Researcher: The binder covers a stretch of beta strands and a neighbouring loop on the flagellar assembly factor FliW, from a Candidatus Pacearchaeota archaeon.

The target sequence is: MKVIGFNFNKVSIEKKTEDFKEIKVNAPSIDIRDIKQVKSPVFSMKEDVFEVKFTYSVKYLPDIAEVSLAGSMLLVVDQKVSKELAKEWKNKKVPAEQRLFILNIIVRKATLKAIELEDELNLPTHIHIPTIKEIKDQE

The starting nanobody is: EVQLVESGGGLVQTGDSLRLSCAASGSTLSKSIMAWFRQAPGKQRELVARVYSPTNIEYADFAKVRFTISRDTAKQTVYLQMSSLRPEDTAVYYCAVLEFSETYWGQGTQVTVSS

In silico complex, binder last:
């Protein structure tokens, strides 16, 4: 199973107030919204391709700010995985192995985009960015 | 809206080289899947080459040695470098781009290879 495309179609940040004494950032909320098979002449006939639509959001409490990302990825799968994925999605489920793969791709891409937006509005990043604590003497 | 315009076709002789270009507008080619197809008179459209990613490129058997697909995302352009052209390469060559779940086609450029 591999990813052959990844695109955001919603990239949004809103800082709802400048007046706050405390700020708490929650872990990101990730949701798989839709899975559907895509047909195109550009694909190999031996491979099935699925579009996975997702959301990624970060909330800054209490009601201080929100990052909202949405997008899609294209997954190439073999026919056995294709049948299982289509079957399980009828019940809005994703098999564990495919779910883990999908979530990791989303996290890698969306975390970078979210941090960029958070920094733009002078919010603390929702993940820790390392700080240099010491500089060695040159002489 | 994605729009594709092919260019660089023409009449050439057997053994010549030719570079086809596909200019894209309304698309981010670095995030798109791209392909070249060709259609000879009276035949079905067939794949020449496709790019899923810079490290995942597939060629049709007839193109593996003689043709090279590439892209310049700064210029929003896809190329097909064709060498050692043969009369059987005579066809209309089409650029195709998949963005999200939609496939977009150019109008095609004619390549004619004489004996």
């Amino acid at each position: 199973m591999k990813v052959i495309g990844f695109n955001f179609n919603k990239v949004s940040i809103e800082k709802k107030t400048e007046d706050f004494k405390e700020i708490k950032v929650n872990a990101p909320s990730i949701d798989i919204r839709d899975i559907k098979q895509v047909k195109s002449p550009v694909f190999s006939m031996k491979e099935d391709v699925f579009e996975v639509k997702f959301t990624y959001s970060v909330k800054y409490l209490p009601d201080i700010a929100e990052v909202s990302l949405a997008g899609s990825m294209l997954l190439v799968v073999d026919q056995k995985v294709s049948k299982e994925l289509a079957k399980e999605w009828k019940n809005k489920k994703v098999p564990a192995e495919q779910r883990l793969f999908i979530l990791n791709i989303i996290v890698r891409k969306a975390t970078l985009k979210a941090i960029e937006l958070e920094d733009e509005l002078n919010l603390p990043t929702h993940i820790h960015i390392p700080t240099i604590k010491e500089i060695k003497d040159q002489e | 809206e994605v729009q594709l315009v092919e260019s660089g076709g023409g009449l050439v002789q057997t053994g010549d080289s030719l570079r086809l270009s596909c200019a894209a507008s309304g698309s981010t080619l670095s995030k798109s899947i791209m392909a070249w197809f060709r259609q000879a008179p009276g035949k079905q459209r067939e794949l020449v080459a496709r790019v899923y990613s810079p490290t995942n490129i597939e060629y049709a058997d007839f193109a593996k040695v003689r043709f090279t697909i590439s892209r310049d995302t700064a210029k929003q352009t896809v190329y097909l470098q064709m060498s050692s052209l043969r009369p059987e390469d005579t066809a209309v060559y089409y650029c195709a781009v998949l963005e999200f779940s939609e496939t977009y086609w150019g109008q095609g450029t004619q390549v004619t290879v004489s004996s």

Numbering is sequential along each chain, rather than following an antibody scheme. How do the two meet?

Modeller: Every structure and outcome here is computed, with no affinity measured. Binder Ile33 and Tyr52 lie against target Ile4, while binder Lys31 and Phe100 meet Asn7 on the same strand. Binder Phe37, Arg50, Leu98, Ser101, Thr103 and Trp105 surround the target loop running from Val38 to Ser44. All mutations are in the binder, and each variant is built on the incumbent, the best design so far.

Researcher: With Arg50Phe in CDR2 and Thr103Arg in CDR3, does the binder become less sticky?

Modeller: Yes, it is predicted to be less sticky. Arg50 originally hydrogen-bonds to the backbone of target Val42, and Thr103 to target Ser40. Phenylalanine cannot donate such a bond, and arginine is much longer than threonine. The variant has no reliable placement, and neither mutation can be blamed individually.

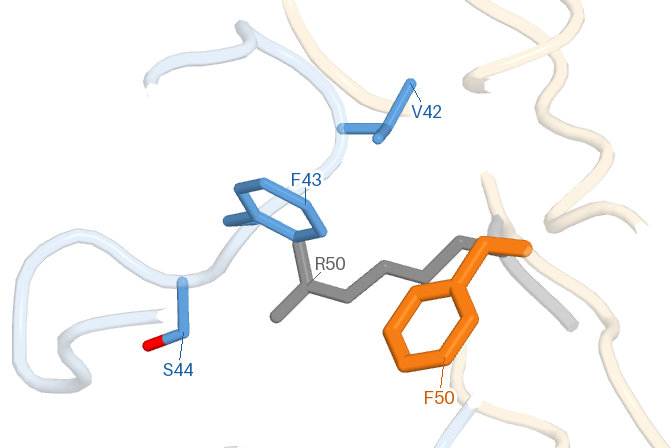
Arg50Phe, laid onto the earlier pose near target Val42, Phe43 and Ser44, with the old side chain gray, the new one orange and target residues blue. These views use one predicted model apiece and draw its polar contacts as dashes; the text counts only contacts that most of the models share.

Researcher: Is Ile33Thr, in CDR1, bad news for binding?

Modeller: Yes, predicted binding suffers. Isoleucine rests against target Ile4, whereas the threonine variant's position is uncertain. A smaller, more polar side chain probably suits that greasy neighbour poorly.

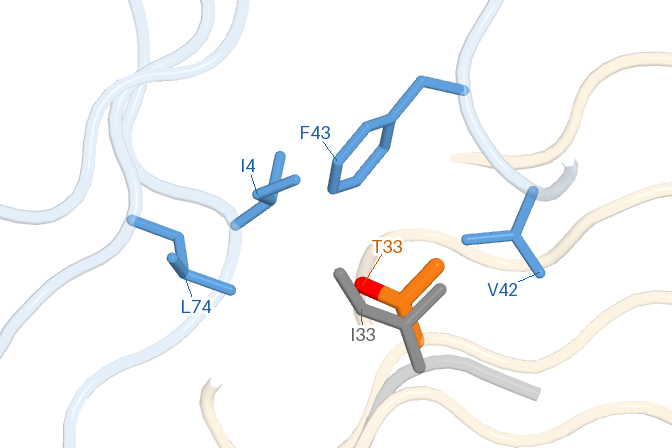
Ile33Thr beside target Ile4, Val42, Phe43 and Leu74.

Researcher: Would Arg50Ile be preferred over the incumbent?

Modeller: No, the incumbent is predicted to bind better. Isoleucine cannot reproduce arginine's hydrogen bond to the target's Val42 backbone, and no dependable arrangement emerges. This time position 50 changes alone, suggesting that arginine helps anchor the loop.

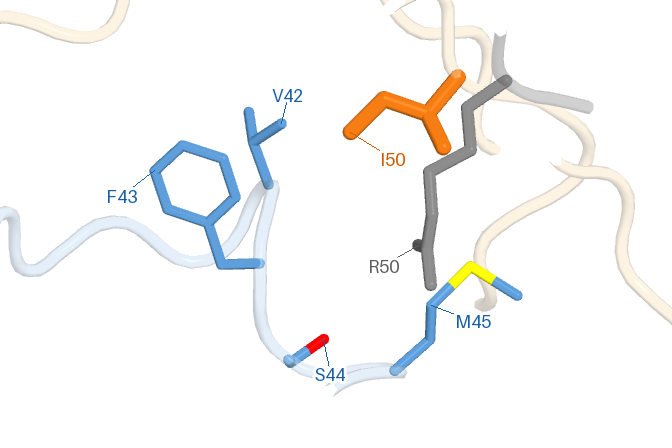
Arg50Ile beside target Val42, Phe43, Ser44 and Met45.

Researcher: Can Leu98Tyr, in CDR3, out-bind the incumbent?

Modeller: Yes, by a large predicted margin, so it becomes the incumbent. Leucine touches target Val42 and Phe43; tyrosine keeps both and reaches Val38, Ser40 and Leu74. Its broad ring seems to fill the space between loop and strand more completely.

The surroundings shift too. Binder Arg50 adds a hydrogen bond to the backbone of target Pro41, and binder Phe100 reaches Phe8 and Gly71. Binder Lys31, Phe37 and Ser101 lose their packing against Asn7, Val42 and Val38, respectively.

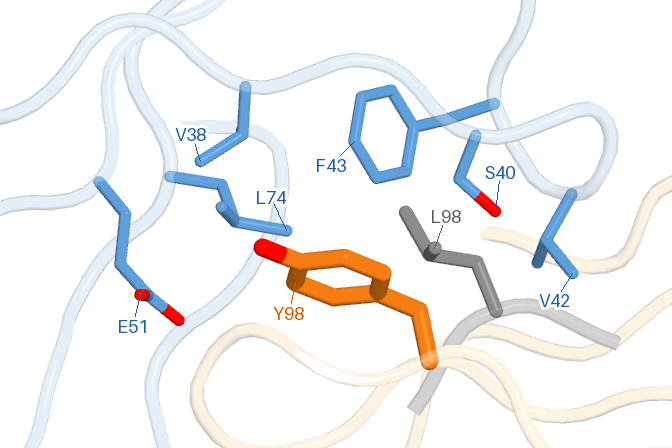
Leu98Tyr among target Val38, Ser40, Val42, Phe43, Glu51 and Leu74.

Researcher: Evaluate Ser32Thr in CDR1: better binder, worse or equivalent?

Modeller: About equivalent in the prediction, so serine stays. Both side chains only graze target Asn7, and the extra methyl group apparently finds little to do.

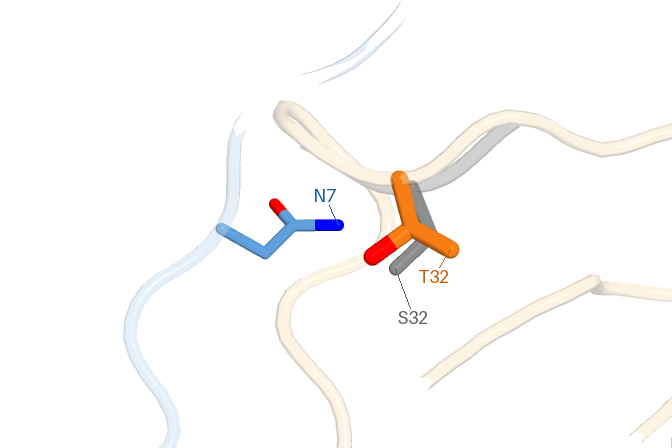
Ser32Thr beside target Asn7.

Researcher: With Phe100Leu and Ser101Tyr in CDR3, would the binder hold on more firmly?

Modeller: No, less firmly, as modelled. Phe100 lies across target Asn7, Phe8, Asn9, Gly71 and Ser72, while leucine only brushes Asn9, Glu51 and Ser72. Ser101 hydrogen-bonds to target Glu51 and Lys53. Tyrosine keeps the backbone bond to Glu51 but trades the side-chain bonds for one to Asp34 and packing against Lys36, Val38, Glu51 and Lys53. Those gains evidently fail to cover the losses, though either mutation could be responsible.

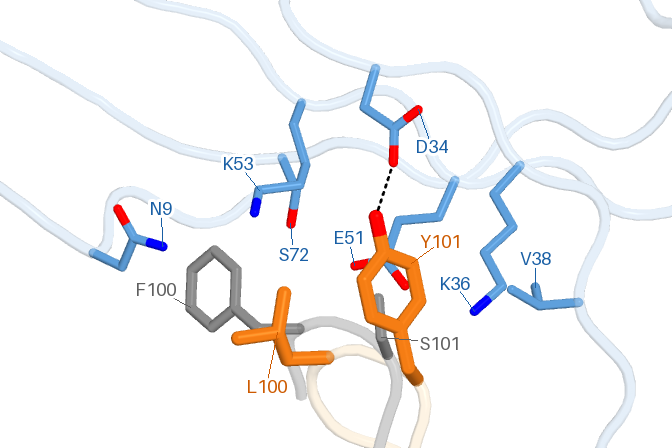
Phe100Leu and Ser101Tyr near target Asn9, Asp34, Val38, Glu51, Lys53 and Ser72.

Researcher: Does Lys31Gln, in CDR1, make the binder less sticky?

Modeller: No, it is predicted to be about equally sticky, and lysine stays. Lysine skims target Asn7; glutamine skims Phe6 and Asn7, while binder Ile33 picks up Gly5. The positive charge seems dispensable at this edge.

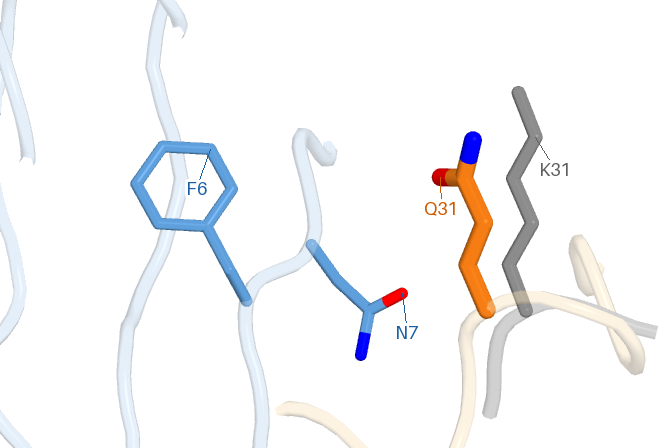
Lys31Gln beside target Phe6 and Asn7.

Researcher: Is Ile33Tyr bad news for binding?

Modeller: Yes, the modelled binding suffers. In the incumbent, isoleucine sits against target Ile4, Val42 and Leu74. Tyrosine keeps Leu74, meets Gly5 and Phe43 and hydrogen-bonds to Asn7, but leaves Ile4 and Val42. Binder Phe100 also loses Asn7 and Phe8. Taken with threonine, this suggests a site suited to a medium-sized hydrophobic side chain.

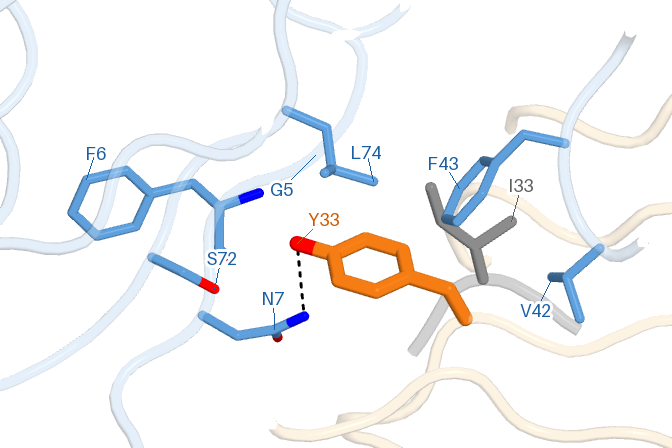
Ile33Tyr near target Gly5, Asn7, Val42, Phe43 and Leu74.

Researcher: Would Lys31Leu be preferred over the incumbent?

Modeller: No, the prediction favors the incumbent. Lysine's light touch on target Asn7 gives way to no lasting contact. A polar residue may suit this edge better, but so small a contact change hardly explains the result.

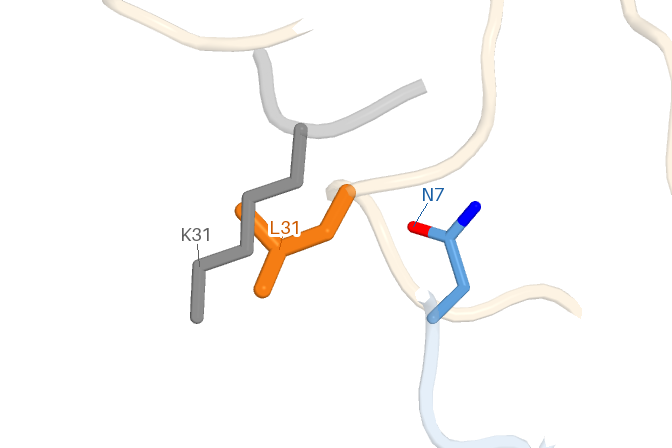
Lys31Leu beside target Asn7.

Researcher: Can Arg50Met with Tyr98Leu out-bind the incumbent?

Modeller: No, it is predicted to fall far short, and its placement is unreliable. Methionine cannot donate arginine's hydrogen bonds to the backbone of target Pro41 and Val42. Leucine undoes the earlier gain from tyrosine, with its reach to target Val38, Ser40 and Leu74. Both plausibly contribute, in unknown proportions.

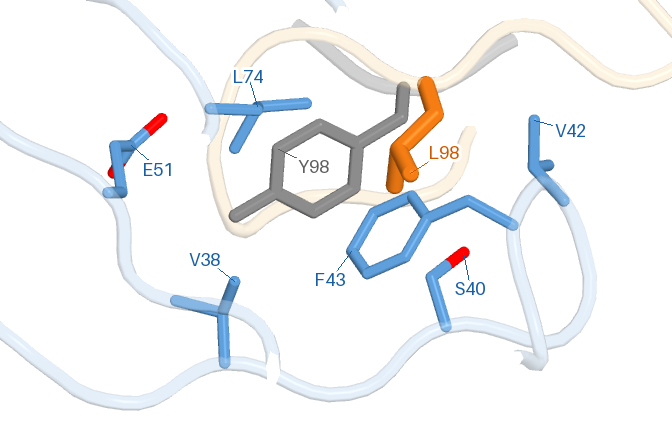
Tyr98Leu, laid onto the earlier pose among target Val38, Ser40, Val42, Phe43 and Leu74.

Researcher: Evaluate Ser101Thr: better, worse or equivalent?

Modeller: A worse binder, by prediction. Threonine retains the backbone hydrogen bond to target Glu51 but loses serine's side-chain bonds to Glu51 and Lys53, and binder Phe100 leaves target Phe8. The added methyl may keep the hydroxyl from lining up with that charged pair.

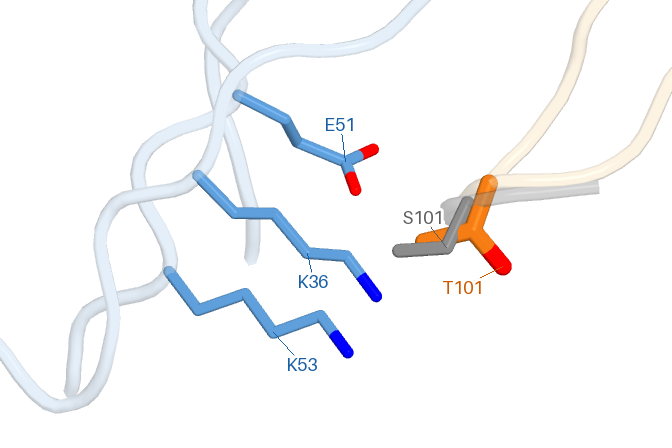
Ser101Thr beside target Lys36, Glu51 and Lys53.

Researcher: With Phe100Tyr and Ser101Tyr, would the binder hold on more firmly?

Modeller: No, the expected hold is weaker. Tyr100 keeps only target Asn9 from phenylalanine's broad footprint. Tyr101 again reaches target Asp34, Lys36 and Val38 while giving up serine's side-chain bonds. Keeping a ring at 100 does not rescue the pairing, though the two effects remain entangled.

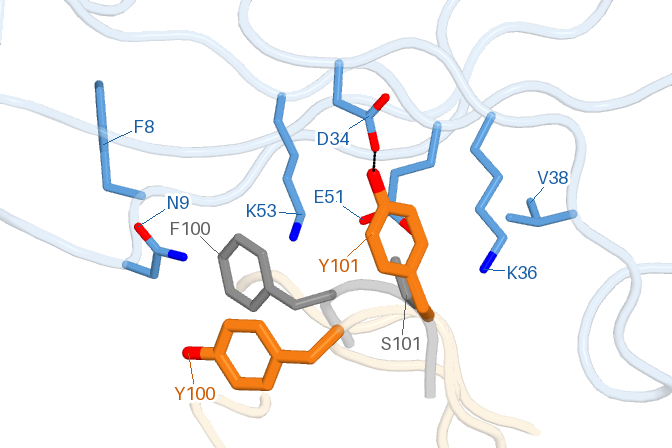
Phe100Tyr and Ser101Tyr near target Phe8, Asn9, Asp34, Glu51 and Lys53.

Researcher: Does Tyr98Ser make the binder less sticky?

Modeller: Yes, far less sticky in the prediction. Tyrosine spans target Val38, Ser40, Val42, Phe43 and Leu74; with serine, no convincing complex emerges. Serine still offers a hydroxyl, so the ring's bulk is probably what matters.

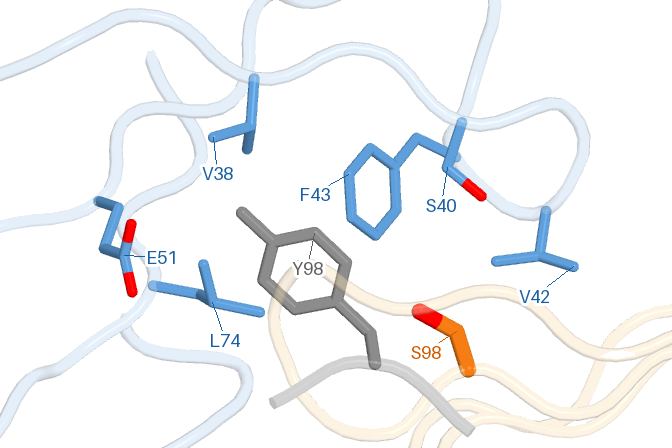
Tyr98Ser among target Val38, Ser40, Val42, Phe43 and Leu74.

Researcher: Is Arg50Lys bad news for binding?

Modeller: Yes, computed binding suffers. Lysine loses the hydrogen bonds to the backbone of target Pro41 and Val42 and only brushes Val42, Phe43 and Ser44. Binder Tyr52 also loses target Phe43, and binder Ser101 its bond to Lys53. Charge alone seems insufficient: arginine's flat guanidinium group can serve several backbone carbonyls at once.

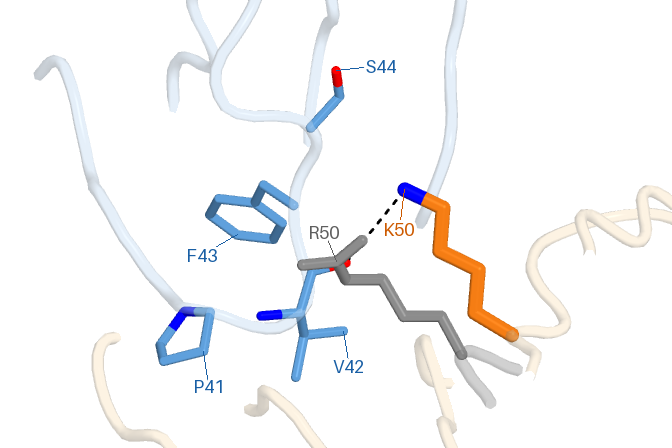
Arg50Lys beside target Pro41, Val42, Phe43 and Ser44.

Researcher: Would Ser101Asn be preferred over the incumbent?

Modeller: No, the incumbent is predicted to bind far better. Serine's bonds to target Glu51 and Lys53, including the one from its backbone, give way to a glancing contact with Glu51. Binder Arg50 swaps its Pro41 bond for one to Phe43, and binder Phe100 loses Asn7. The site seems to need serine's compact geometry as well as polarity.

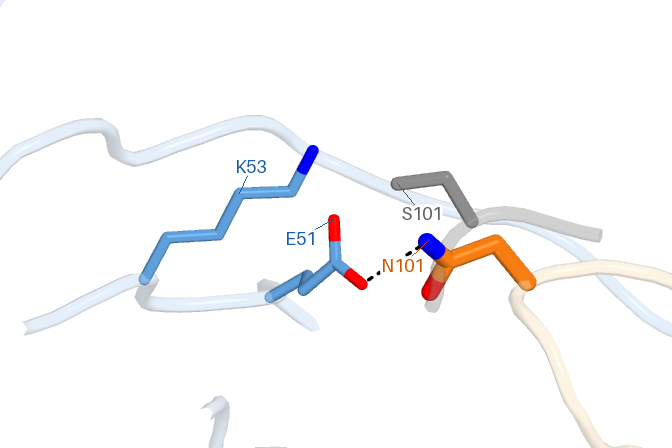
Ser101Asn beside target Glu51 and Lys53.

Researcher: Can Phe100Pro out-bind the incumbent?

Modeller: No, it falls short in the model. Proline touches only target Glu51, abandoning phenylalanine's patch from Asn7 to Asn9 and at Gly71 and Ser72. Binder Ser101 loses its backbone bond to Glu51 and its bond to Lys53, so proline's rigidity may also distort CDR3.

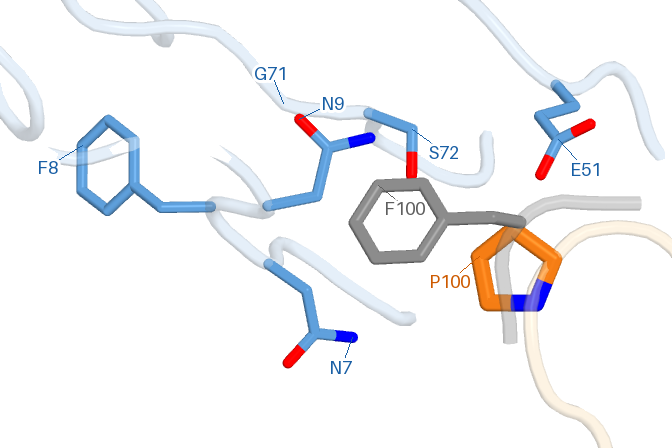
Phe100Pro near target Asn7, Phe8, Asn9, Glu51, Gly71 and Ser72.

Researcher: Evaluate Lys31Asn in CDR1 with Glu99Tyr in CDR3: better, worse or equivalent?

Modeller: A better binder in the prediction, and both mutations enter the incumbent. Where lysine skims target Asn7, Asn31 nestles against Phe6 and forms a backbone-to-backbone hydrogen bond with it. Glu99 has no lasting target contact, whereas Tyr99 leans on Asn7. Binder Ser32 gains a hydrogen bond to Asn7, and Arg50 one to the backbone of Phe43. The pair appears to secure the strand's edge, but neither mutation is tested alone.

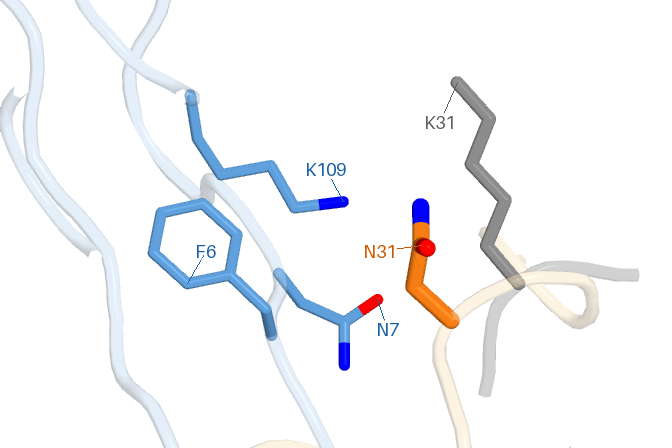
Lys31Asn near target Phe6, Asn7 and Lys109.

Researcher: With Tyr98Asp and Phe100Tyr, would the binder hold on more firmly?

Modeller: No, far less firmly by prediction, with no trustworthy placement. Aspartate puts a short, charged side chain where tyrosine meets target Val38, Ser40, Phe43 and Leu74. Tyr100 adds a hydroxyl to the ring covering target Phe8 and Gly71. The serine result makes position 98 a likely cause, but this variant cannot separate the two.

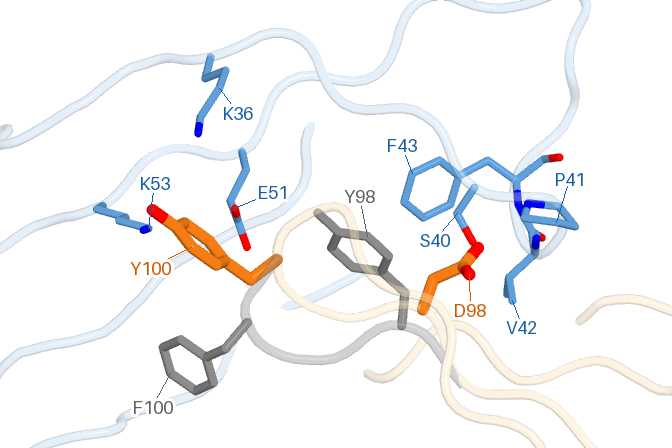
Tyr98Asp and Phe100Tyr, laid onto the earlier pose near target Ser40, Val42, Phe43, Glu51 and Lys53.

Researcher: Which design is best overall?

Modeller: The one carrying Lys31Asn, Leu98Tyr and Glu99Tyr. It is predicted to bind far better than the start, with a confidently modelled interface.

Its sequence is: EVQLVESGGGLVQTGDSLRLSCAASGSTLSNSIMAWFRQAPGKQRELVARVYSPTNIEYADFAKVRFTISRDTAKQTVYLQMSSLRPEDTAVYYCAVYYFSETYWGQGTQVTVSS

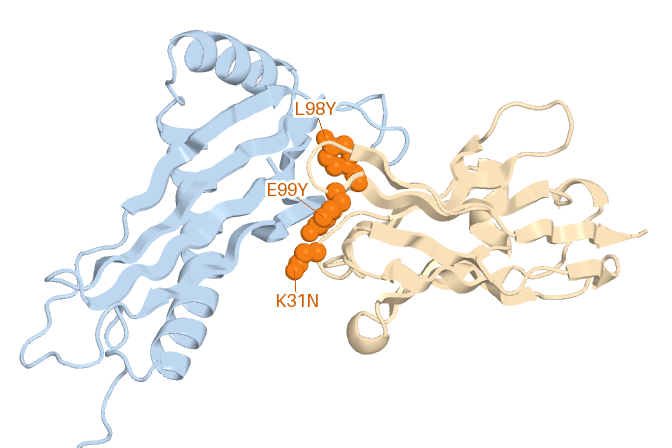
The final complex, with the target pale blue, the binder pale orange and side chains that differ from the start as orange spheres.

Researcher: What does this target want from a binder?

Modeller: The predictions favor a large aromatic residue at binder position 98, with tyrosine bridging the target loop and Leu74. They favor arginine at 50, bonding to the loop backbone from Pro41 to Phe43, and a medium-sized hydrophobe at 33, against Ile4 and Val42. Binder Phe37, Thr103 and Trp105 also hold the loop, while Tyr52 covers target Val3 to Gly5.

On the strands, they favor phenylalanine at 100, lying across target Asn7 to Asn9, Gly71 and Ser72, and a compact serine at 101, bonding to Glu51. Asn31 and Tyr99 are favored as a pair beside target Phe6 and Asn7.

They argue against shrinking position 98, replacing Arg50 even with lysine, enlarging Ser101, or introducing proline at 100, leucine at 31, or threonine or tyrosine at 33. New contacts seem to help most when the existing anchors survive.